Mutating an antibody against a bacterial DUF2188 protein

The target is a bacterial DUF2188 domain-containing protein: MGKNQHVVPHNGKWAVRGEGNERVTKITLTQKEAIEIAEEIARHQKSNTKIHGKDGKIRAGNCYSHTEPHKN

The starting binder is an antibody Fv, made of a VH and a VL chain: VH: EVQLVESGGGLVQPGGSLRLSCAASGFDMLYETMHWVRQAPGKGLEWVARIRTLSGRARYADSVKGRFTISADTSKNTAYLQMNSLRAEDTAVYYCARLDLYDEDDDKLNIYWGQGTLVTVSS VL: DIQMTQSPSSLSASVGDRVTITCRASQDISYGDYNGLAWYQQKPGKAPKLLIYWASRLQSGVPSRFSGSGSGTDFTLTISSLQPEDFATYYCQQFLSSRWTFGQGTKVEIK

Folding the sequences together gives this model.
Amino acid sequence: MGKNQHVVPHNGKWAVRGEGNERVTKITLTQKEAIEIAEEIARHQKSNTKIHGKDGKIRAGNCYSHTEPHKN
Amino acid sequence: EVQLVESGGGLVQPGGSLRLSCAASGFDMLYETMHWVRQAPGKGLEWVARIRTLSGRARYADSVKGRFTISADTSKNTAYLQMNSLRAEDTAVYYCARLDLYDEDDDKLNIYWGQGTLVTVSS
Amino acid sequence: DIQMTQSPSSLSASVGDRVTITCRASQDISYGDYNGLAWYQQKPGKAPKLLIYWASRLQSGVPSRFSGSGSGTDFTLTISSLQPEDFATYYCQQFLSSRWTFGQGTKVEIK
């Protein structure tokens, strides 16, 4: 079971970070691209996505920790 | 130290097939989006395809959809472009490319290009 | 897709001239304070060379006579004093979307 994947604001851009990691996995310009990457990682490793707003609060997410991926 | 090296180009007849390779070094392709861009002789740059390497999710230009397939093998750090049903208008230099955003400071990025491989589709 | 239109398609200029090339996107290519626009120089037989990214940021190793400006949909590449080695074709590119699109190119010929 892989780590949940967070989409976070990052220096005026967006990033994908595994839960509990200090280093981001990938930086993207747009939130849309970060969400796509986070969902692909979460789907691959059967974990969840957690999408943060610019204020840092979690606003959305998808669950892939079960055998059938959760659709957006 | 980042390097992209294309190979597999050559002369092929209309209706034929070729597979291009893009071998990457200096970075791990796993979470990347890899691109193919082509340039016909004397013409401009035309985006062809991209792939999200982890999922295999791909997108294609309308001009190649249904004929070309982009893929990646992350264990070999290599992207591929399978080109089927080739036409004379597919004659071009084919480049692979990758956009990279650096985290260290000042919003630095680069867009890395290989040197290209020539595909000639001619009778 | 986002169409990129360059103007002019070609130009001739003398060494020392100021050269201006424009690029228009069919829709806004900004995100926050960033514009997803790059400029390339390409010489015959060579891969494109990145000159400018984020519309205005000069790539390392590129001479300071190159500059970029603009935002949203309208962008400009300027060569302040044209040099003989600047004979090349120049392309703009949007990278806001991962479905990249390029301008048709501007060929700069030096008299």

Numbering runs sequentially along each chain and follows no antibody scheme. Binder residues always carry a VH or VL label, and all others belong to the target. Every structure and binding effect described here comes from computation, with nothing measured in the lab.

The site spans a helix and the neighboring strands and loops. The target's helix presents acidic Glu36 and Glu40 alongside Ile37, Ile41 and His44, and mainly faces CDR-H2. The stretch from Thr25 to Thr30 offers Lys26 and the hydrophobic Ile27 and Leu29, while a nearby turn runs from His10 to Trp14. CDR-H3 and CDR-L1 cover much of this second surface.

The first mutant pairs VH R52K with VH R98K and is predicted to be strongly deleterious. In the starting design, VH Arg52 forms salt bridges with target Glu36 and Glu40, while VH Arg98 sits near the like-charged Lys26. The mutant has no reliable binding pose, so its contacts are unknown. Both mutations preserve positive charge, which suggests that arginine's reach or its broad hydrogen-bonding tip matters in at least one place.

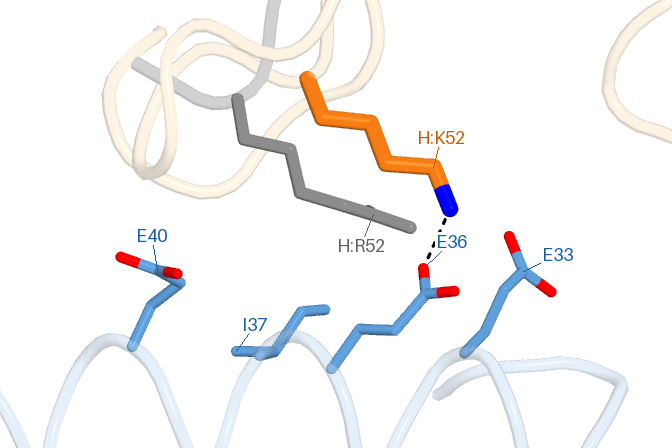
VH R52K is shown near target Glu36 and Glu40, with the old side chain in gray, the new one in orange and target residues in blue. The close-ups each come from a single predicted structure, whose polar contacts are dashed; the text follows the consensus of the predictions, so the two can differ.

Combining VH E32L, VH R57N and VL Y34L is also predicted to be strongly deleterious relative to the start. VH Glu32 originally pairs with target Lys26, and VH Arg57 grazes Glu40. VL Tyr34 lies against Gly12, Lys13 and Leu29 and hydrogen bonds to the Asn11 backbone. Leucine can supply neither a salt bridge nor a side-chain hydrogen bond, a plausible cost, though the new complex is too uncertain to confirm it.

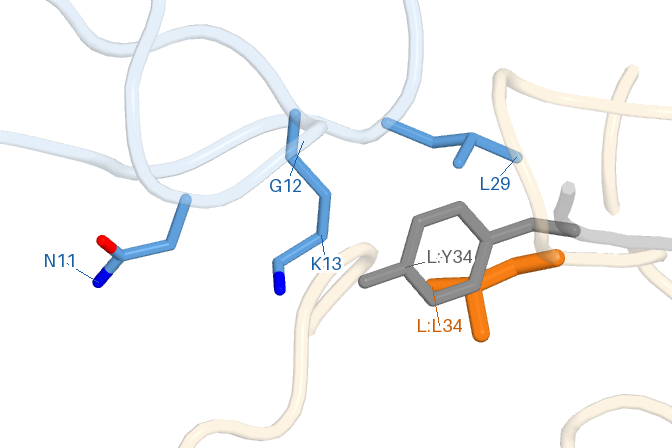
VL Y34L, laid onto the earlier design's pose, appears with target Asn11, Gly12, Lys13 and Leu29.

For VH R52N alone, the predicted effect is highly deleterious. Asparagine is short and uncharged, so it cannot reproduce the salt bridges to target Glu36 and Glu40. No dependable pose emerges, but a single mutation ties the loss directly to this position.

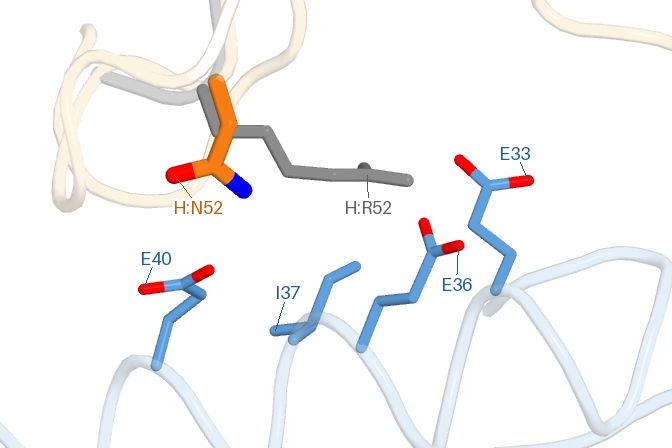
VH R52N is drawn with target Glu33, Glu36, Ile37 and Glu40.

A mutant carrying VH E32Q, VH L99D and VL Y31D is predicted to be severely deleterious. It removes the charge that pairs VH Glu32 with target Lys26, which VH Leu99 only brushes. It also removes the ring of VL Tyr31, a residue that rests on Trp14, Leu29 and Thr30 and hydrogen bonds to Trp14 and the Gln31 backbone. A small, charged aspartate seems a poor substitute, but without a trustworthy structure the blame stays shared.

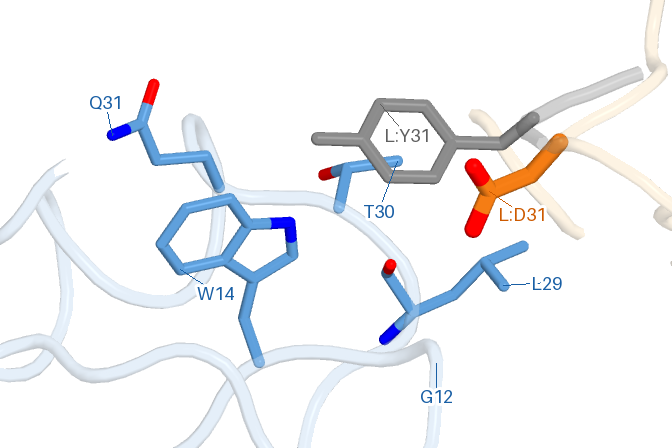
VL Y31D, superimposed on the earlier design's pose, appears with target Trp14, Leu29, Thr30 and Gln31.

Together, VH E32P, VH D103E and VL Y31D are predicted to be strongly deleterious. The partner for target Lys26 and the VL Tyr31 ring are again gone. VH Asp103, which hydrogen bonds to His10 and touches Ile27, grows longer, and proline may also distort CDR-H1. The antibody cannot be placed with confidence, so these remain possibilities.

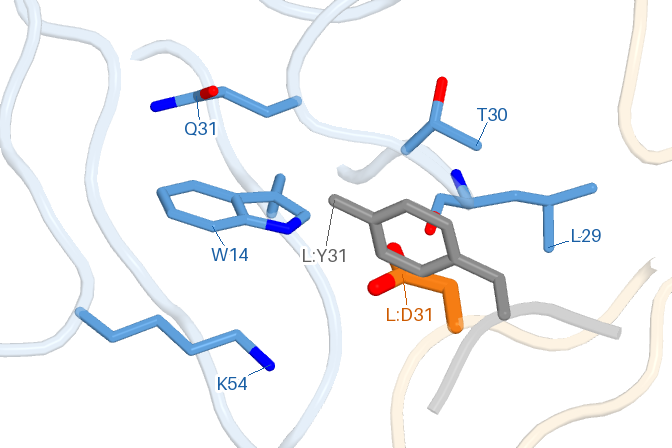
VL Y31D is shown with target Trp14, Leu29, Thr30, Gln31 and Lys54.

The prediction for VH L54R with VH D103L is highly deleterious. VH Leu54 normally sits against target Ile41 and His44, where a long, charged arginine may fit poorly. Leucine in place of VH Asp103 makes the opposite trade, giving up a polar group next to His10. Where the new side chains settle is unresolved.

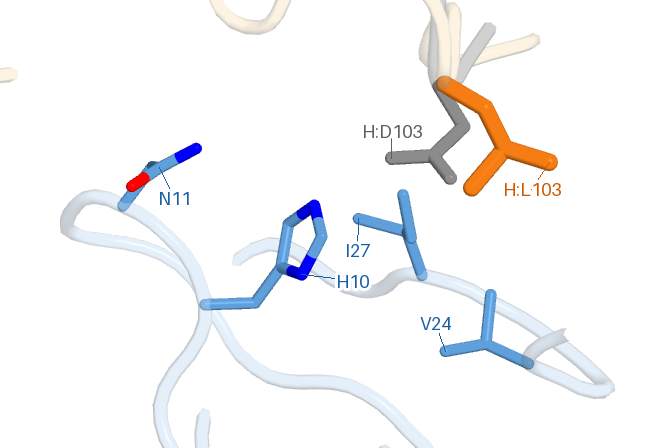
VH D103L is drawn with target His10, Asn11, Val24 and Ile27.

Next, VH R98S, VH L101E and VL Y34M are jointly predicted to be strongly deleterious. Removing VH Arg98 might ease repulsion from target Lys26. However, glutamate puts a charge where VH Leu101 meets Ile27 and Thr28, and methionine lacks the ring and hydroxyl of VL Tyr34. Any relief seems to be outweighed, although there is no credible pose to inspect.

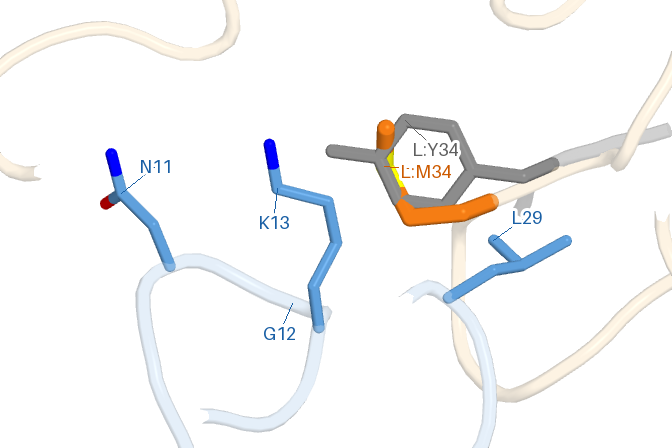
VL Y34M appears with target Asn11, Gly12, Lys13 and Leu29.

On its own, VH R52H is predicted to be severely deleterious. Histidine is shorter than arginine and mostly uncharged at neutral pH, and the binding mode again becomes uncertain. As with asparagine, the likely problem is that target Glu36 and Glu40 lose a long, positively charged partner.

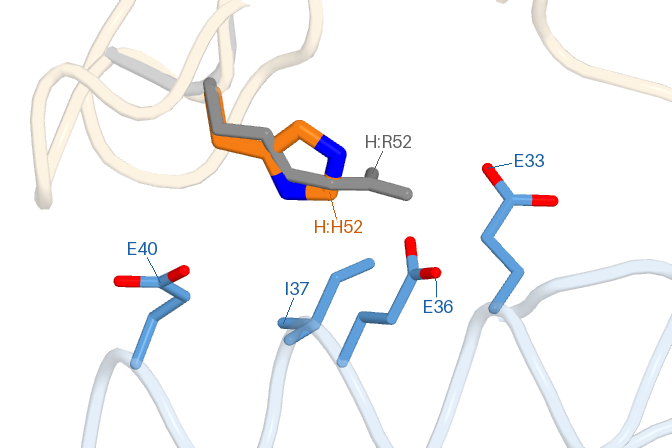
VH R52H is shown with target Glu33, Glu36, Ile37 and Glu40.

The combination of VH L54G, VL Y31D and VL Y34D is predicted to be deleterious. Glycine leaves no side chain to cover target Ile41 and His44, and aspartates replace the aromatic rings around Leu29. Lost hydrophobic contact is a reasonable explanation, but the modelled complex is too unsettled to check.

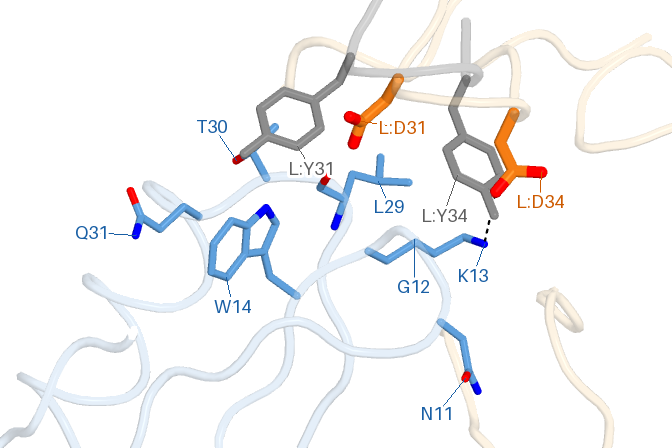
VL Y31D and VL Y34D are drawn with target Asn11 to Trp14 and Leu29 to Gln31.

Pairing VH D103S with VL L96H has a strongly deleterious predicted effect. Serine may be too short to reach target His10 as VH Asp103 does, while histidine adds a polar ring where VL Leu96 skims Leu29 and Thr30. No firm pose distinguishes these ideas. The starting antibody remains the best design so far.

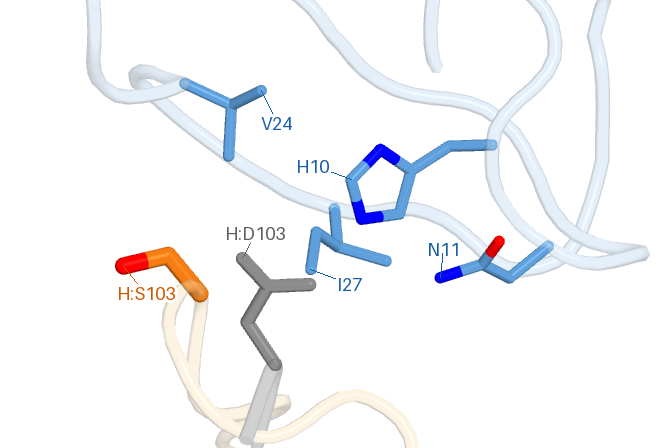
VH D103S appears with target His10, Asn11, Val24 and Ile27.

The single mutation VL G36A is predicted to be strongly beneficial. The glycine has no steady contact with the target, and the alanine only grazes Leu29, which hardly explains so large a gain. Alanine allows fewer backbone shapes than glycine, so it may steady CDR-L1, the loop carrying VL Tyr31 and VL Tyr34. This mutant becomes the best design so far.

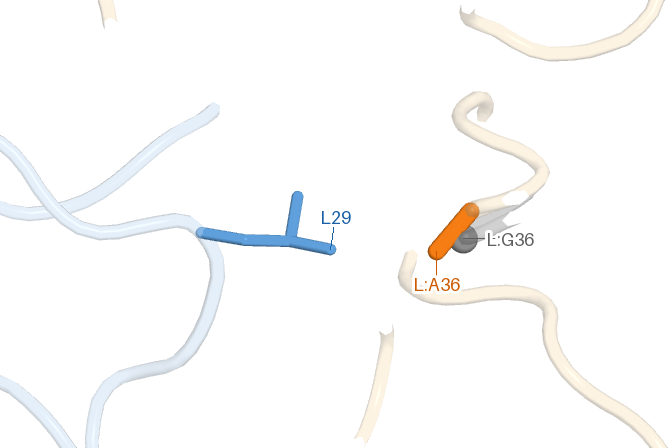
VL G36A is shown with target Leu29.

Adding VH T53P and VH E104D to that design is predicted to be beneficial. Neither original residue touches the target consistently. Afterward, VH Pro53 still makes no steady contact, VH Asp104 just brushes Asn11, and VH Arg52 loses some packing against Glu36. These contacts do not account for the improvement, although proline could help hold CDR-H2 in shape. Both mutations are carried forward.

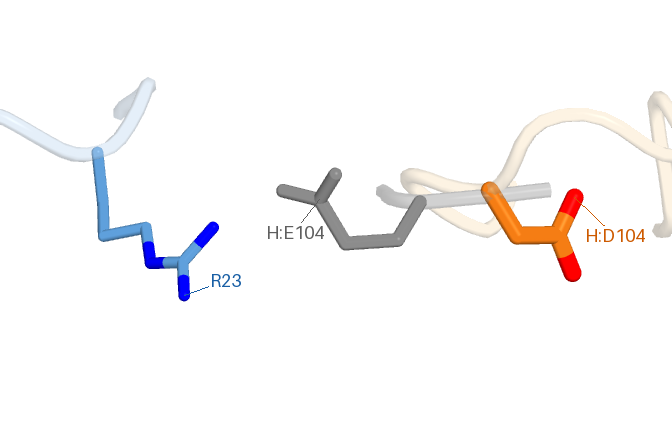
VH E104D is drawn with target Arg23.

Compared with this new best design so far, VH D107N is predicted to be deleterious. VH Asp107 forms a salt bridge with target Lys13, whereas the similarly sized asparagine makes a hydrogen bond to it. The lost charge attraction probably explains the decline, and the mutant is set aside.

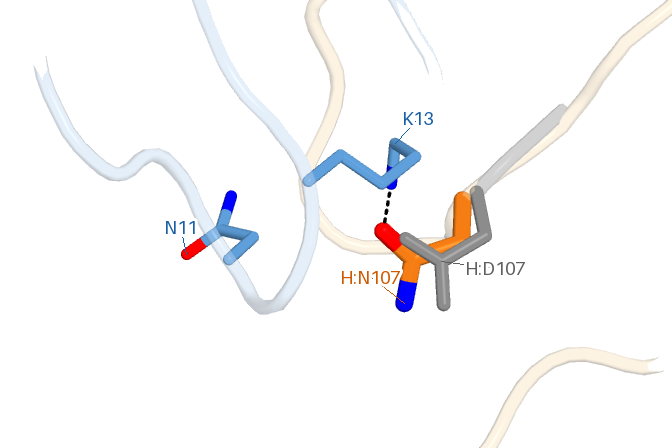
VH D107N appears with target Asn11 and Lys13.

When VH L101F, VH D107N and VL Y34F are made together, the result is predicted to be beneficial. VH Phe101 keeps leucine's contacts with target Ile27 and Thr28 and extends to Lys13 and Leu29. VL Phe34 still lies against Gly12, Lys13 and Leu29, but gives up the hydrogen bonds that tyrosine makes to Lys13 and the Asn11 backbone in the preceding design. VH Asn107 bonds to those same partners, and VH Asp104 gains a backbone hydrogen bond to Asn11.

Broader aromatic packing and rearranged hydrogen bonds may therefore repay the missing salt bridge. Since VH D107N is unfavorable alone, the gain appears to need one or both phenylalanines. All three mutations join the best design so far.

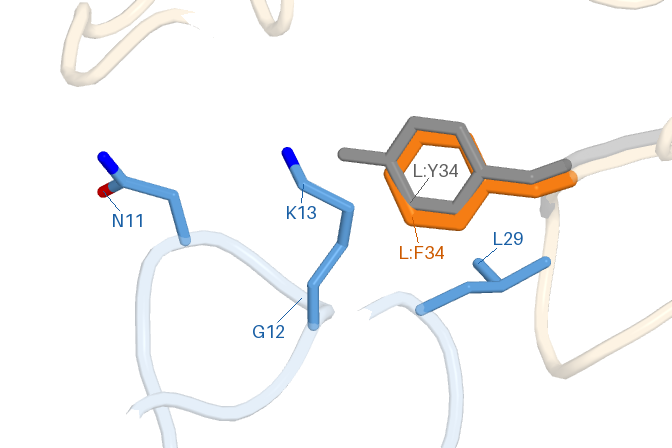
VL Y34F is shown with target Asn11, Gly12, Lys13 and Leu29.

On that background, VH L54I plus VH D103E is predicted to be deleterious. VH Ile54 keeps leucine's contacts with target Glu40 and Ile41 but loses His44. VH Glu103 still touches Ile27, now bonds to His10 through backbone, and reaches Arg23 and Val24. Elsewhere, salt bridges form from VH Arg52 to Glu33 and from VH Asp100 to Lys26, but Glu40 loses its salt bridge with VH Arg52 and its hydrogen bond with VH Ser55. The disruption around Glu40 may outweigh the gains, and neither mutation is kept.

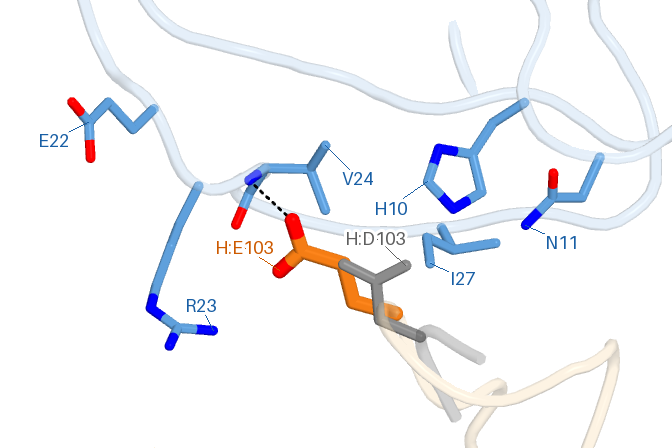
VH D103E is drawn with target His10, Arg23, Val24 and Ile27.

The best design overall carries VH T53P, VH L101F, VH E104D, VH D107N, VL G36A and VL Y34F. Together these are predicted to be strongly beneficial relative to the start, and the interface is modelled with confidence.

Its sequence is: VH: EVQLVESGGGLVQPGGSLRLSCAASGFDMLYETMHWVRQAPGKGLEWVARIRPLSGRARYADSVKGRFTISADTSKNTAYLQMNSLRAEDTAVYYCARLDFYDDDDNKLNIYWGQGTLVTVSS VL: DIQMTQSPSSLSASVGDRVTITCRASQDISYGDFNALAWYQQKPGKAPKLLIYWASRLQSGVPSRFSGSGSGTDFTLTISSLQPEDFATYYCQQFLSSRWTFGQGTKVEIK

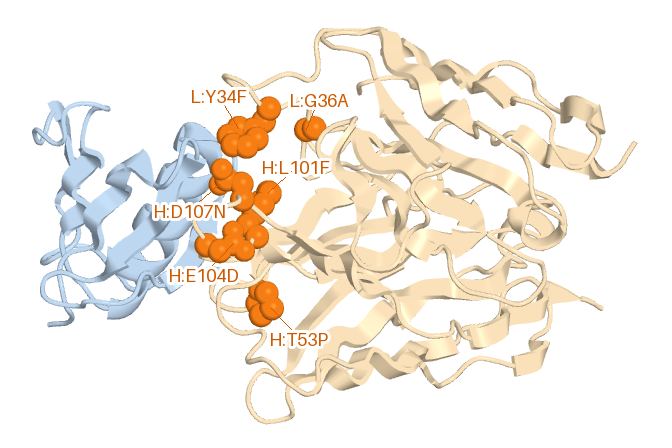
The whole final complex is shown with the target in pale blue, the binder in pale orange and side chains that differ from the start as orange spheres.

On the target's helix, the predictions favor long, positive side chains next to a hydrophobic one. VH Arg52, bridging Glu36 and Glu40, has the clearest support, since neither asparagine nor histidine can stand in for it. VH Ser55 and VH Arg57 also engage Glu40, while VH Leu54 covers Ile41 and His44. Nearby, VH Tyr31 rests on Thr25 and Ile41, and acidic VH Glu32 pairs with Lys26.

Around target Leu29, they favor aromatic rings: VH Phe101, VL Tyr31, VL Phe34 and VL Trp54. The turn from His10 to Lys13 suits short hydrogen-bonding residues, namely VH Asp103, VH Asp104 and VH Asn107, with that asparagine favored only alongside the new phenylalanines. Residues with little direct contact matter too, most clearly VL Ala36 and possibly VH Pro53.

The predictions argue against replacing VH Arg52 or disturbing the contacts around target Glu40. More tentatively, because the evidence comes from combined mutations, they also disfavor removing the charge of VH Glu32, changing VH Asp103, or putting charged side chains where leucines and aromatic rings cover the target's hydrophobic surface.